The target is a transcription elongation factor GreA/GreB C-terminal domain-containing protein from Flavobacteriaceae.

Target sequence: MKEIIIEKREYEMLRQIISNAGHNVDKTYKASIEKLANELKSATIMDKESMPEEIVRFNSIVTVQMPFGDPKSFQIVTPEKSDISQNRLSILAPMGLALFGYAVSDEIMWQFPSGMNAIKILNVEQPDALQK

Starting minibinder sequence: SAERRYRRARELLRLLARAAGEDPAGRGFVAYAREVSERYRGSPSFPISIGIYLEAAAEFLFVAGRLEDPEEVQRMLREITQ

Backbone model:
Amino acid sequence: MKEIIIEKREYEMLRQIISNAGHNVDKTYKASIEKLANELKSATIMDKESMPEEIVRFNSIVTVQMPFGDPKSFQIVTPEKSDISQNRLSILAPMGLALFGYAVSDEIMWQFPSGMNAIKILNVEQPDALQK
Amino acid sequence: SAERRYRRARELLRLLARAAGEDPAGRGFVAYAREVSERYRGSPSFPISIGIYLEAAAEFLFVAGRLEDPEEVQRMLREITQ
């Protein structure tokens, strides 16, 4: 039902990341990556100037409510920039795959290894690097 | 070596298992990563395959607020995947 929204250059970057990732993972994780790839086929692609502020993008700082604990914030980055000690989580991690292209207030049902869990997006901050 | 990477992965799995404690979701991530580590032991694709699942478990536990030493976990992940 919900269509994802993505900036034009980020669309091309994400396609390349997905293409590079798929050959060395098991069938279940590959299916999760392919699900995002299929969502991209029907995505709304916008120019940089038209992107809504509430959309999860590369480098977005996202605050989420998990089914447990207090809300947590982290930055979604490309795989090579991943660093959990600096709150940087890869787009290819389960959390990144689940949230990319969704908006503040969305609830996402995602199949984790532990089972299906709901995640609610509470806030999205875009860093200054997204400015023109 | 392949066997050294496997030993490092098992060390990280033990650390992550302790961090998960009684949390069912955290335990599930760790158990799956452990299963993958056995499935791909000795495989040329082990570093990439296990790395994805170890990162997922570590990132989940970090978001859950259960990792005491994220810098050590990040260092171990790099040793296993690089």
């Amino acid at each position: 039902m919900k269509e994802i929204i993505i900036e034009k250059r980020e669309y091309e970057m994400l396609r390349q990341i997905i293409s590079n990732a798929g050959h060395n993972v098991d069938k279940t994780y590959k299916a999760s990556i392919e699900k995002l790839a299929n969502e991209l086929k029907s995505a709304t692609i916008m120019d940089k100037e038209s992107m809504p502020e509430e959309i999860v993008r590369f480098n977005s700082i996202v605050t989420v409510q998990m089914p447990f604990g207090d809300p947590k914030s982290f930055q979604i980055v490309t795989p090579e920039k991943s660093d959990i000690s600096q709150n940087r989580l890869s787009i290819l991690a389960p959390m990144g795959l689940a949230l990319f292209g969704y908006a503040v207030s969305d609830e996402i049902m995602w199949q984790f290894p532990s089972g299906m869990n709901a995640i609610k997006i509470l806030n999205v901050e875009q860093p200054d690097a997204l400015q023109k | 070596s392949a066997e050294r990477r496997y030993r490092r992965a098992r060390e990280l799995l033990r650390l992550l298992a302790r961090a998960a404690g009684e949390d069912p979701a955290g335990r599930g991530f760790v158990a799956y990563a452990r299963e993958v580590s056995e499935r791909y032991r000795g495989s040329p694709s082990f570093p990439i395959s296990i790395g994805i699942y170890l990162e997922a478990a570590a990132e989940f536990l970090f978001v859950a607020g259960r990792l005491e030493d994220p810098e050590e976990v990040q260092r171990m992940l790099r040793e296993i995947t690089q």

All structures and binding outcomes described here are computed, and none is measured.

Q: What does P70Y do in helix 4 of the starting binder, which has no reliably modelled position on the target?

A: The mutant ranks worse than the parent, meaning the best design so far. Its placement is also uncertain, so contacts cannot explain the result.

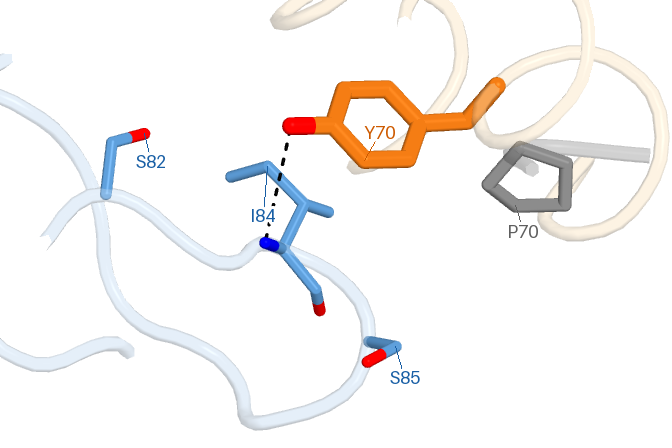
P70Y near target S82, I84 and S85, with the old binder laid onto the new pose, the old side chain gray, the new one orange and target residues blue. Only one of the repeated predictions is pictured each time, with dashes for its possible hydrogen bonds; the description keeps to bonds found in a majority of the models.

Q: How does F62L, in binder helix 3, compare with the starting design?

A: It ranks about the same, and the parent stays. Exchanging the ring for a branched hydrophobic side chain leaves the binding mode unresolved.

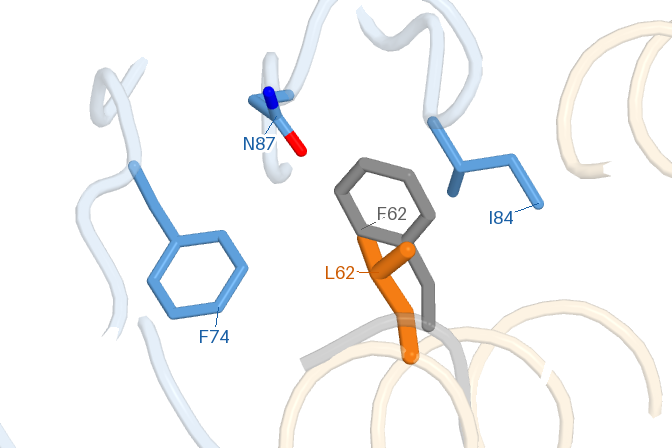
F62L beside target F74, I84 and N87.

Q: What about V63W, which puts a large ring at the next binder position?

A: The calculation disfavors it. Neither version docks convincingly, so excess bulk is only a possible cause.

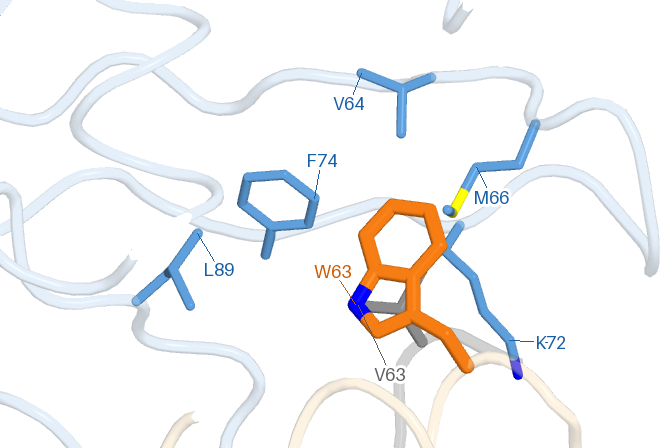
V63W with target V64, M66, K72, F74 and L89.

Q: How does Q74F, a polar-to-aromatic edit in binder helix 4, fare?

A: It is predicted to destabilize the complex. There are no dependable contacts to interpret, before or after.

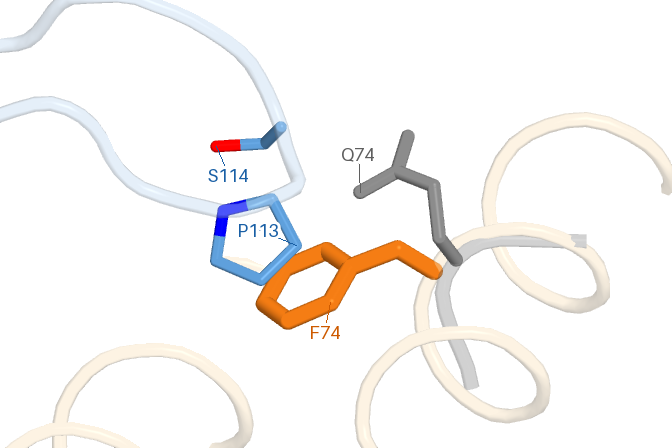
Q74F near target P113 and S114, with the old binder laid onto the new pose.

Q: What happens when E59K reverses a charge in binder helix 3?

A: This mutant ranks worse. With the binder still unplaced, the effect of charge cannot be told from that of length.

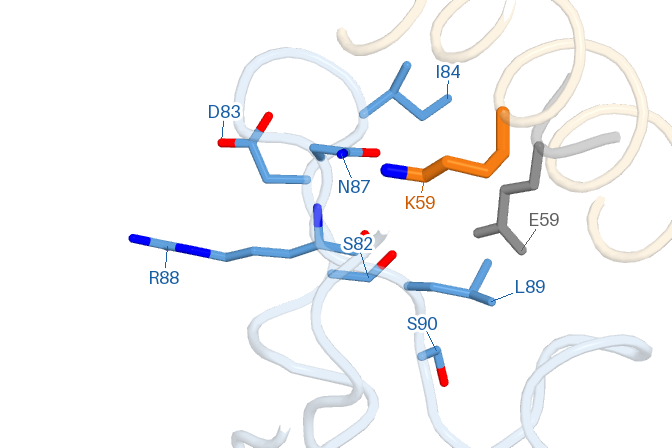
E59K among target S82, D83, I84, L89 and S90.

Q: What does Q74K do by adding a positive charge to binder helix 4?

A: Lysine is disfavored, as phenylalanine is at this position. The docking remains too uncertain to suggest why.

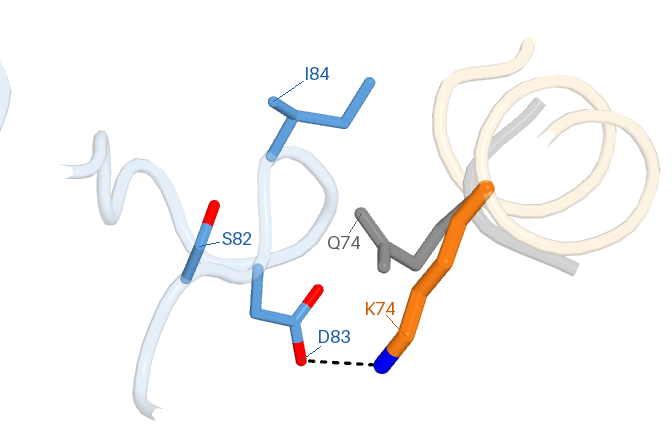
Q74K beside target S82, D83 and I84.

Q: What follows from S49R, which replaces a helix 3 serine that has no trustworthy contacts?

A: The mutant ranks better and becomes the parent. The binder now takes a defined position, with R49 just grazing target H23, N24 and V25, where a helix gives way to a loop. Arginine's reach may help locate the binder, although such light contact is an incomplete explanation.

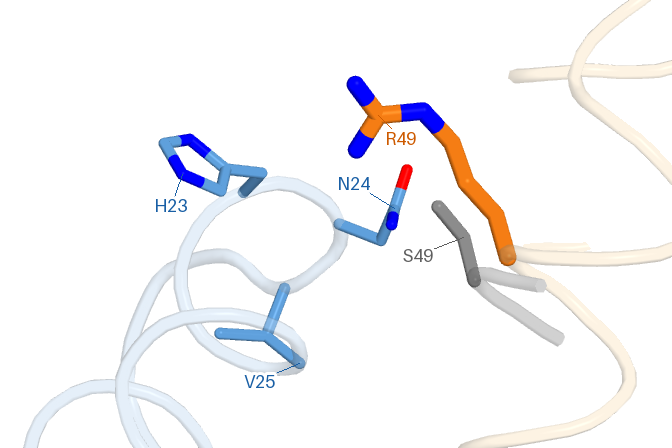
S49R with target H23, N24 and V25.

Q: In this parent, binder F62 rests against target K72, I84, N87 and L89. What does F62L do here?

A: The ranking is essentially unchanged, and the edit is not kept. L62 touches only target I84, while binder P70 loses its contact with that residue. The ring's wider coverage apparently adds little.

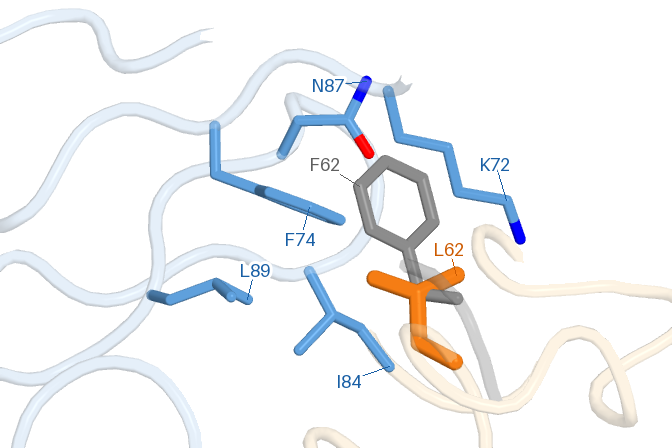
F62L among target K72, F74, I84, N87 and L89.

Q: Binder R78, in helix 4, forms a salt bridge with target loop residue D83. How does R78K compare?

A: The calculation has no clear preference, so arginine stays. K78 makes no lasting target contact. Elsewhere, binder E59 gains a hydrogen bond to the backbone of target M95 and leaves target I84. The salt bridge may be dispensable, or the rearrangement may offset its loss.

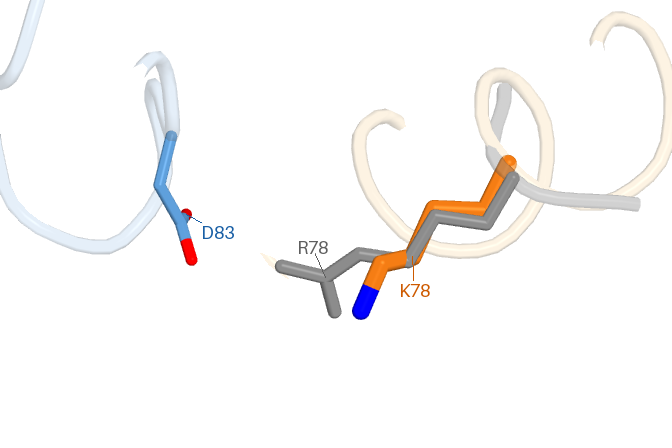
R78K beside target D83.

Q: Binder E59 lies against target I84, L89 and A93. What is the effect of E59Y?

A: The edit is predicted to destabilize the complex, and the binder can no longer be placed with confidence. These neighbors are hydrophobic, but they may leave too little room for a ring.

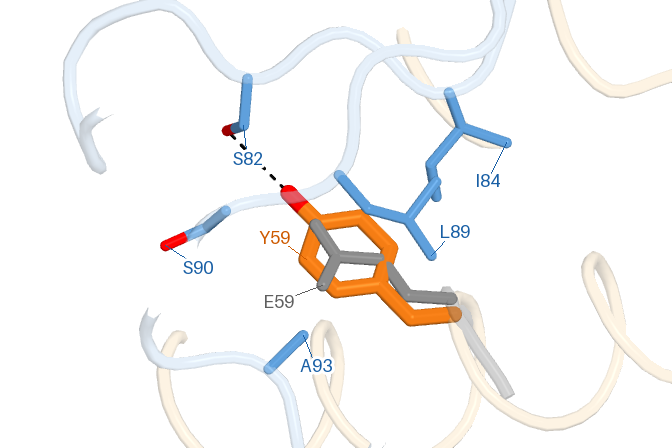
E59Y with target S82, I84, L89, S90 and A93.

Q: Binder F29, in helix 2, contacts target P94, F112 and P113. What comes of adding a hydroxyl through F29Y?

A: The mutant ranks far better and is carried forward with S49R. Tyrosine meets the same prolines and phenylalanine, all natural partners for an aromatic face. Binder A25 and F60 gain contact with target F112. Meanwhile, binder Y32 loses its hydrogen bond to target D26, and binder F60 and V73 leave target M66 and I84, respectively. The hydroxyl shows no hydrogen bond to the target, so the benefit may come from better seating around F112.

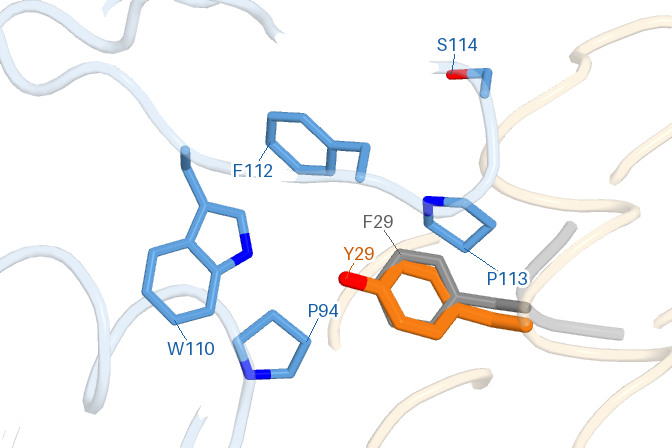
F29Y with target P94, W110, F112, P113 and S114.

Q: Binder E59 now hydrogen-bonds to target S82 and the S90 backbone, while touching target I84, L89 and A93. What does E59S do?

A: It is predicted to stabilize the complex and joins S49R+F29Y in the parent. S59 retains only the contact with target L89. Since lysine and tyrosine both rank below glutamate in earlier parents, the site probably suits a small side chain. Serine may also avoid the cost of partly burying a charge, which hydrogen bonds do not always repay.

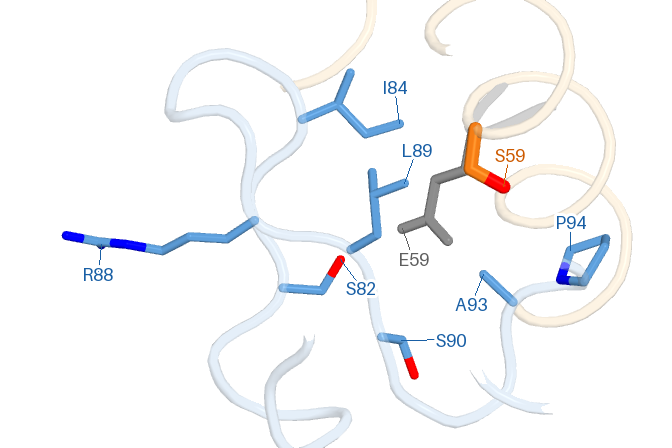
E59S among target S82, I84, L89, S90 and A93.

Q: Binder Y29 sits against target P94, F112 and P113. With serine at binder position 59, how does the reversal Y29F fare?

A: It ranks worse, so tyrosine stays. Phenylalanine touches the same residues, leaving the difference unexplained by contacts, but the preference for the hydroxyl holds in both backgrounds.

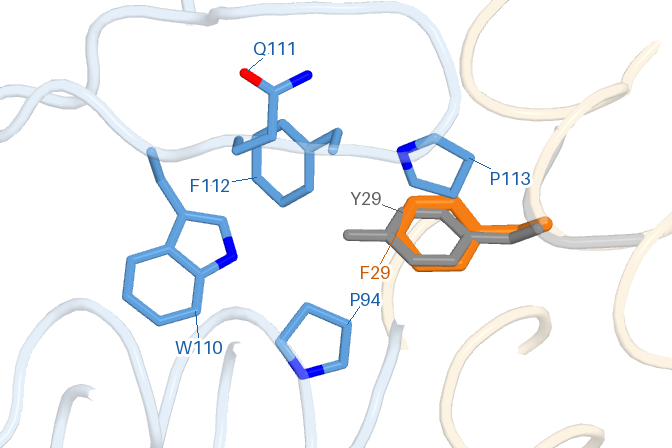
Y29F beside target P94, W110, F112 and P113.

Q: What if Y29L offers that same target patch a branched aliphatic side chain?

A: The calculation strongly disfavors it. L29 has no consistent target contact. Binder A25 loses target F112, binder R49 loses a hydrogen bond to the target H23 backbone, and binder Y32 shifts from target P113 to touch and hydrogen-bond with target D26. Leucine seems to lack the reach and flat face that hold this region in place.

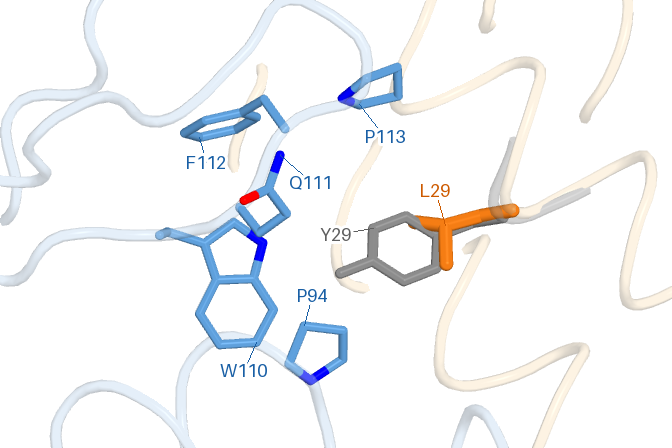
Y29L beside target P94, W110, F112 and P113.

Q: Binder V63 nestles against target strand residues K72 and F74 and helix residue M95. How does V63D compare?

A: This mutant ranks far worse and loses its well-defined placement. Despite the nearby lysine, the site is largely nonpolar, and burying a carboxylate there is probably costly. Together with the less interpretable V63W result, this suggests a preference for a compact hydrophobic residue.

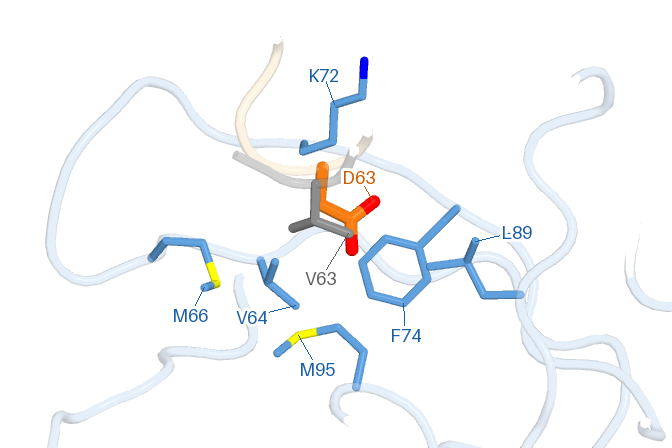
V63D near target V64, M66, K72, F74, L89 and M95, with the mutant laid onto the parent's pose.

Q: What happens when Y29M puts a flexible chain in place of the binder ring that covers target P94, F112 and P113?

A: It is predicted to destabilize the complex greatly. M29 reaches only target P94. Binder A25, Y53 and F62 lose contact with target F112, V25 and I84, respectively. A new hydrogen bond from binder R49 to the target N24 backbone, and contact between binder V73 and target I84, apparently fail to compensate. As with leucine, hydrophobicity alone seems a poor substitute for the ring.

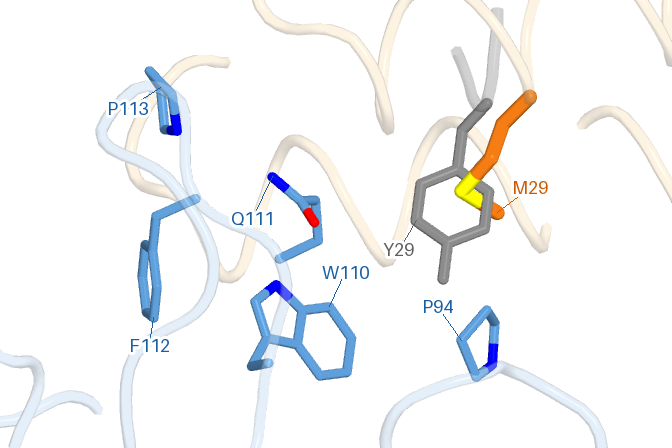
Y29M beside target P94, W110, F112 and P113.

Q: Binder F62 touches target K72, I84 and N87 in the current parent. What does F62L do in this setting?

A: It ranks about level with the parent, which is retained. L62 keeps target I84 and N87, binder A58 gains target I84, and binder V63 loses target M95. Either hydrophobic side chain appears adequate here.

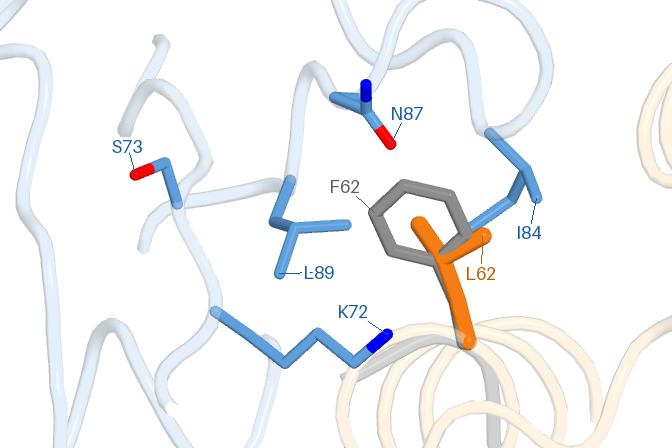
F62L among target K72, S73, I84, N87 and L89.

Q: Binder Y32, in helix 2, leans on target T28 and P113. What is the effect of removing its hydroxyl with Y32F?

A: Predicted stability is about the same, and the edit is not kept. F32 preserves both contacts, suggesting that the ring does the work at this position.

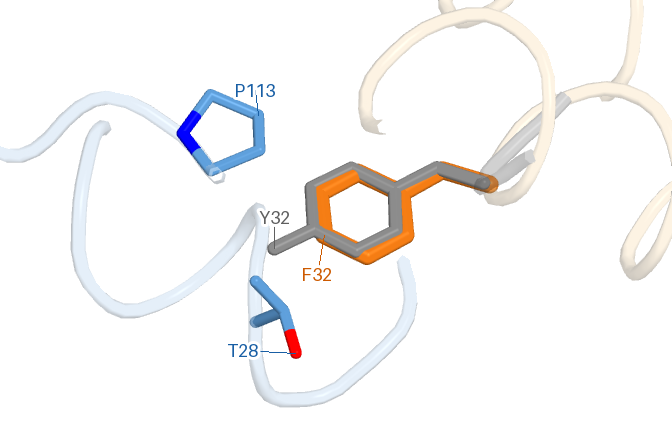
Y32F with target T28 and P113.

The best design overall carries S49R+F29Y+E59S. It ranks far better than the start and has a confidently predicted interface.

Final sequence: SAERRYRRARELLRLLARAAGEDPAGRGYVAYAREVSERYRGSPSFPIRIGIYLEAAASFLFVAGRLEDPEEVQRMLREITQ

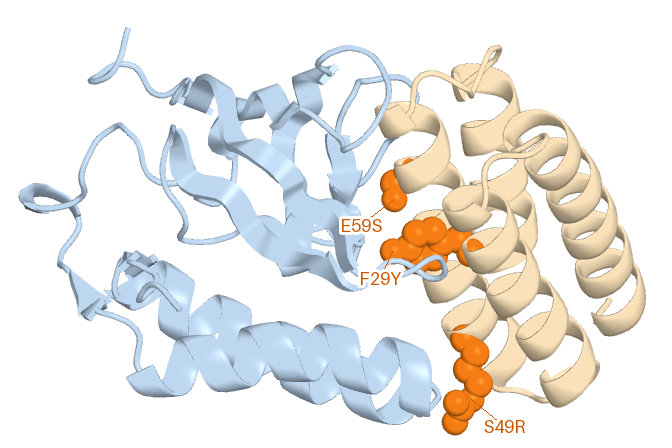
The whole final complex, with the target pale blue, the binder pale orange and the side chains changed by S49R+F29Y+E59S as orange spheres.

Against this target, the predictions favor an aromatic ring at binder position 29, preferably tyrosine, lying on target P94, F112 and P113, with binder A25 and F60 also meeting F112. Along helix 3, they favor a compact hydrophobic residue at 63 against target F74 and M95, a small uncharged one at 59 beside target L89, and arginine over serine at 49, where it reaches the target H23 backbone. Binder I52, Y53 and A56 add modelled contacts with target Y29, although no edit tests them.

The calculation tolerates leucine at binder position 62, phenylalanine at 32 and lysine at 78. It argues against leucine or methionine at 29, aspartate at 63 and tyrosine at 59. It also disfavors E59K, V63W, P70Y, Q74F and Q74K, though only in a binder whose placement is uncertain. Overall, side chains that fit the target's nonpolar patches appear to matter more to the predictions than extra hydrogen bonds or a salt bridge.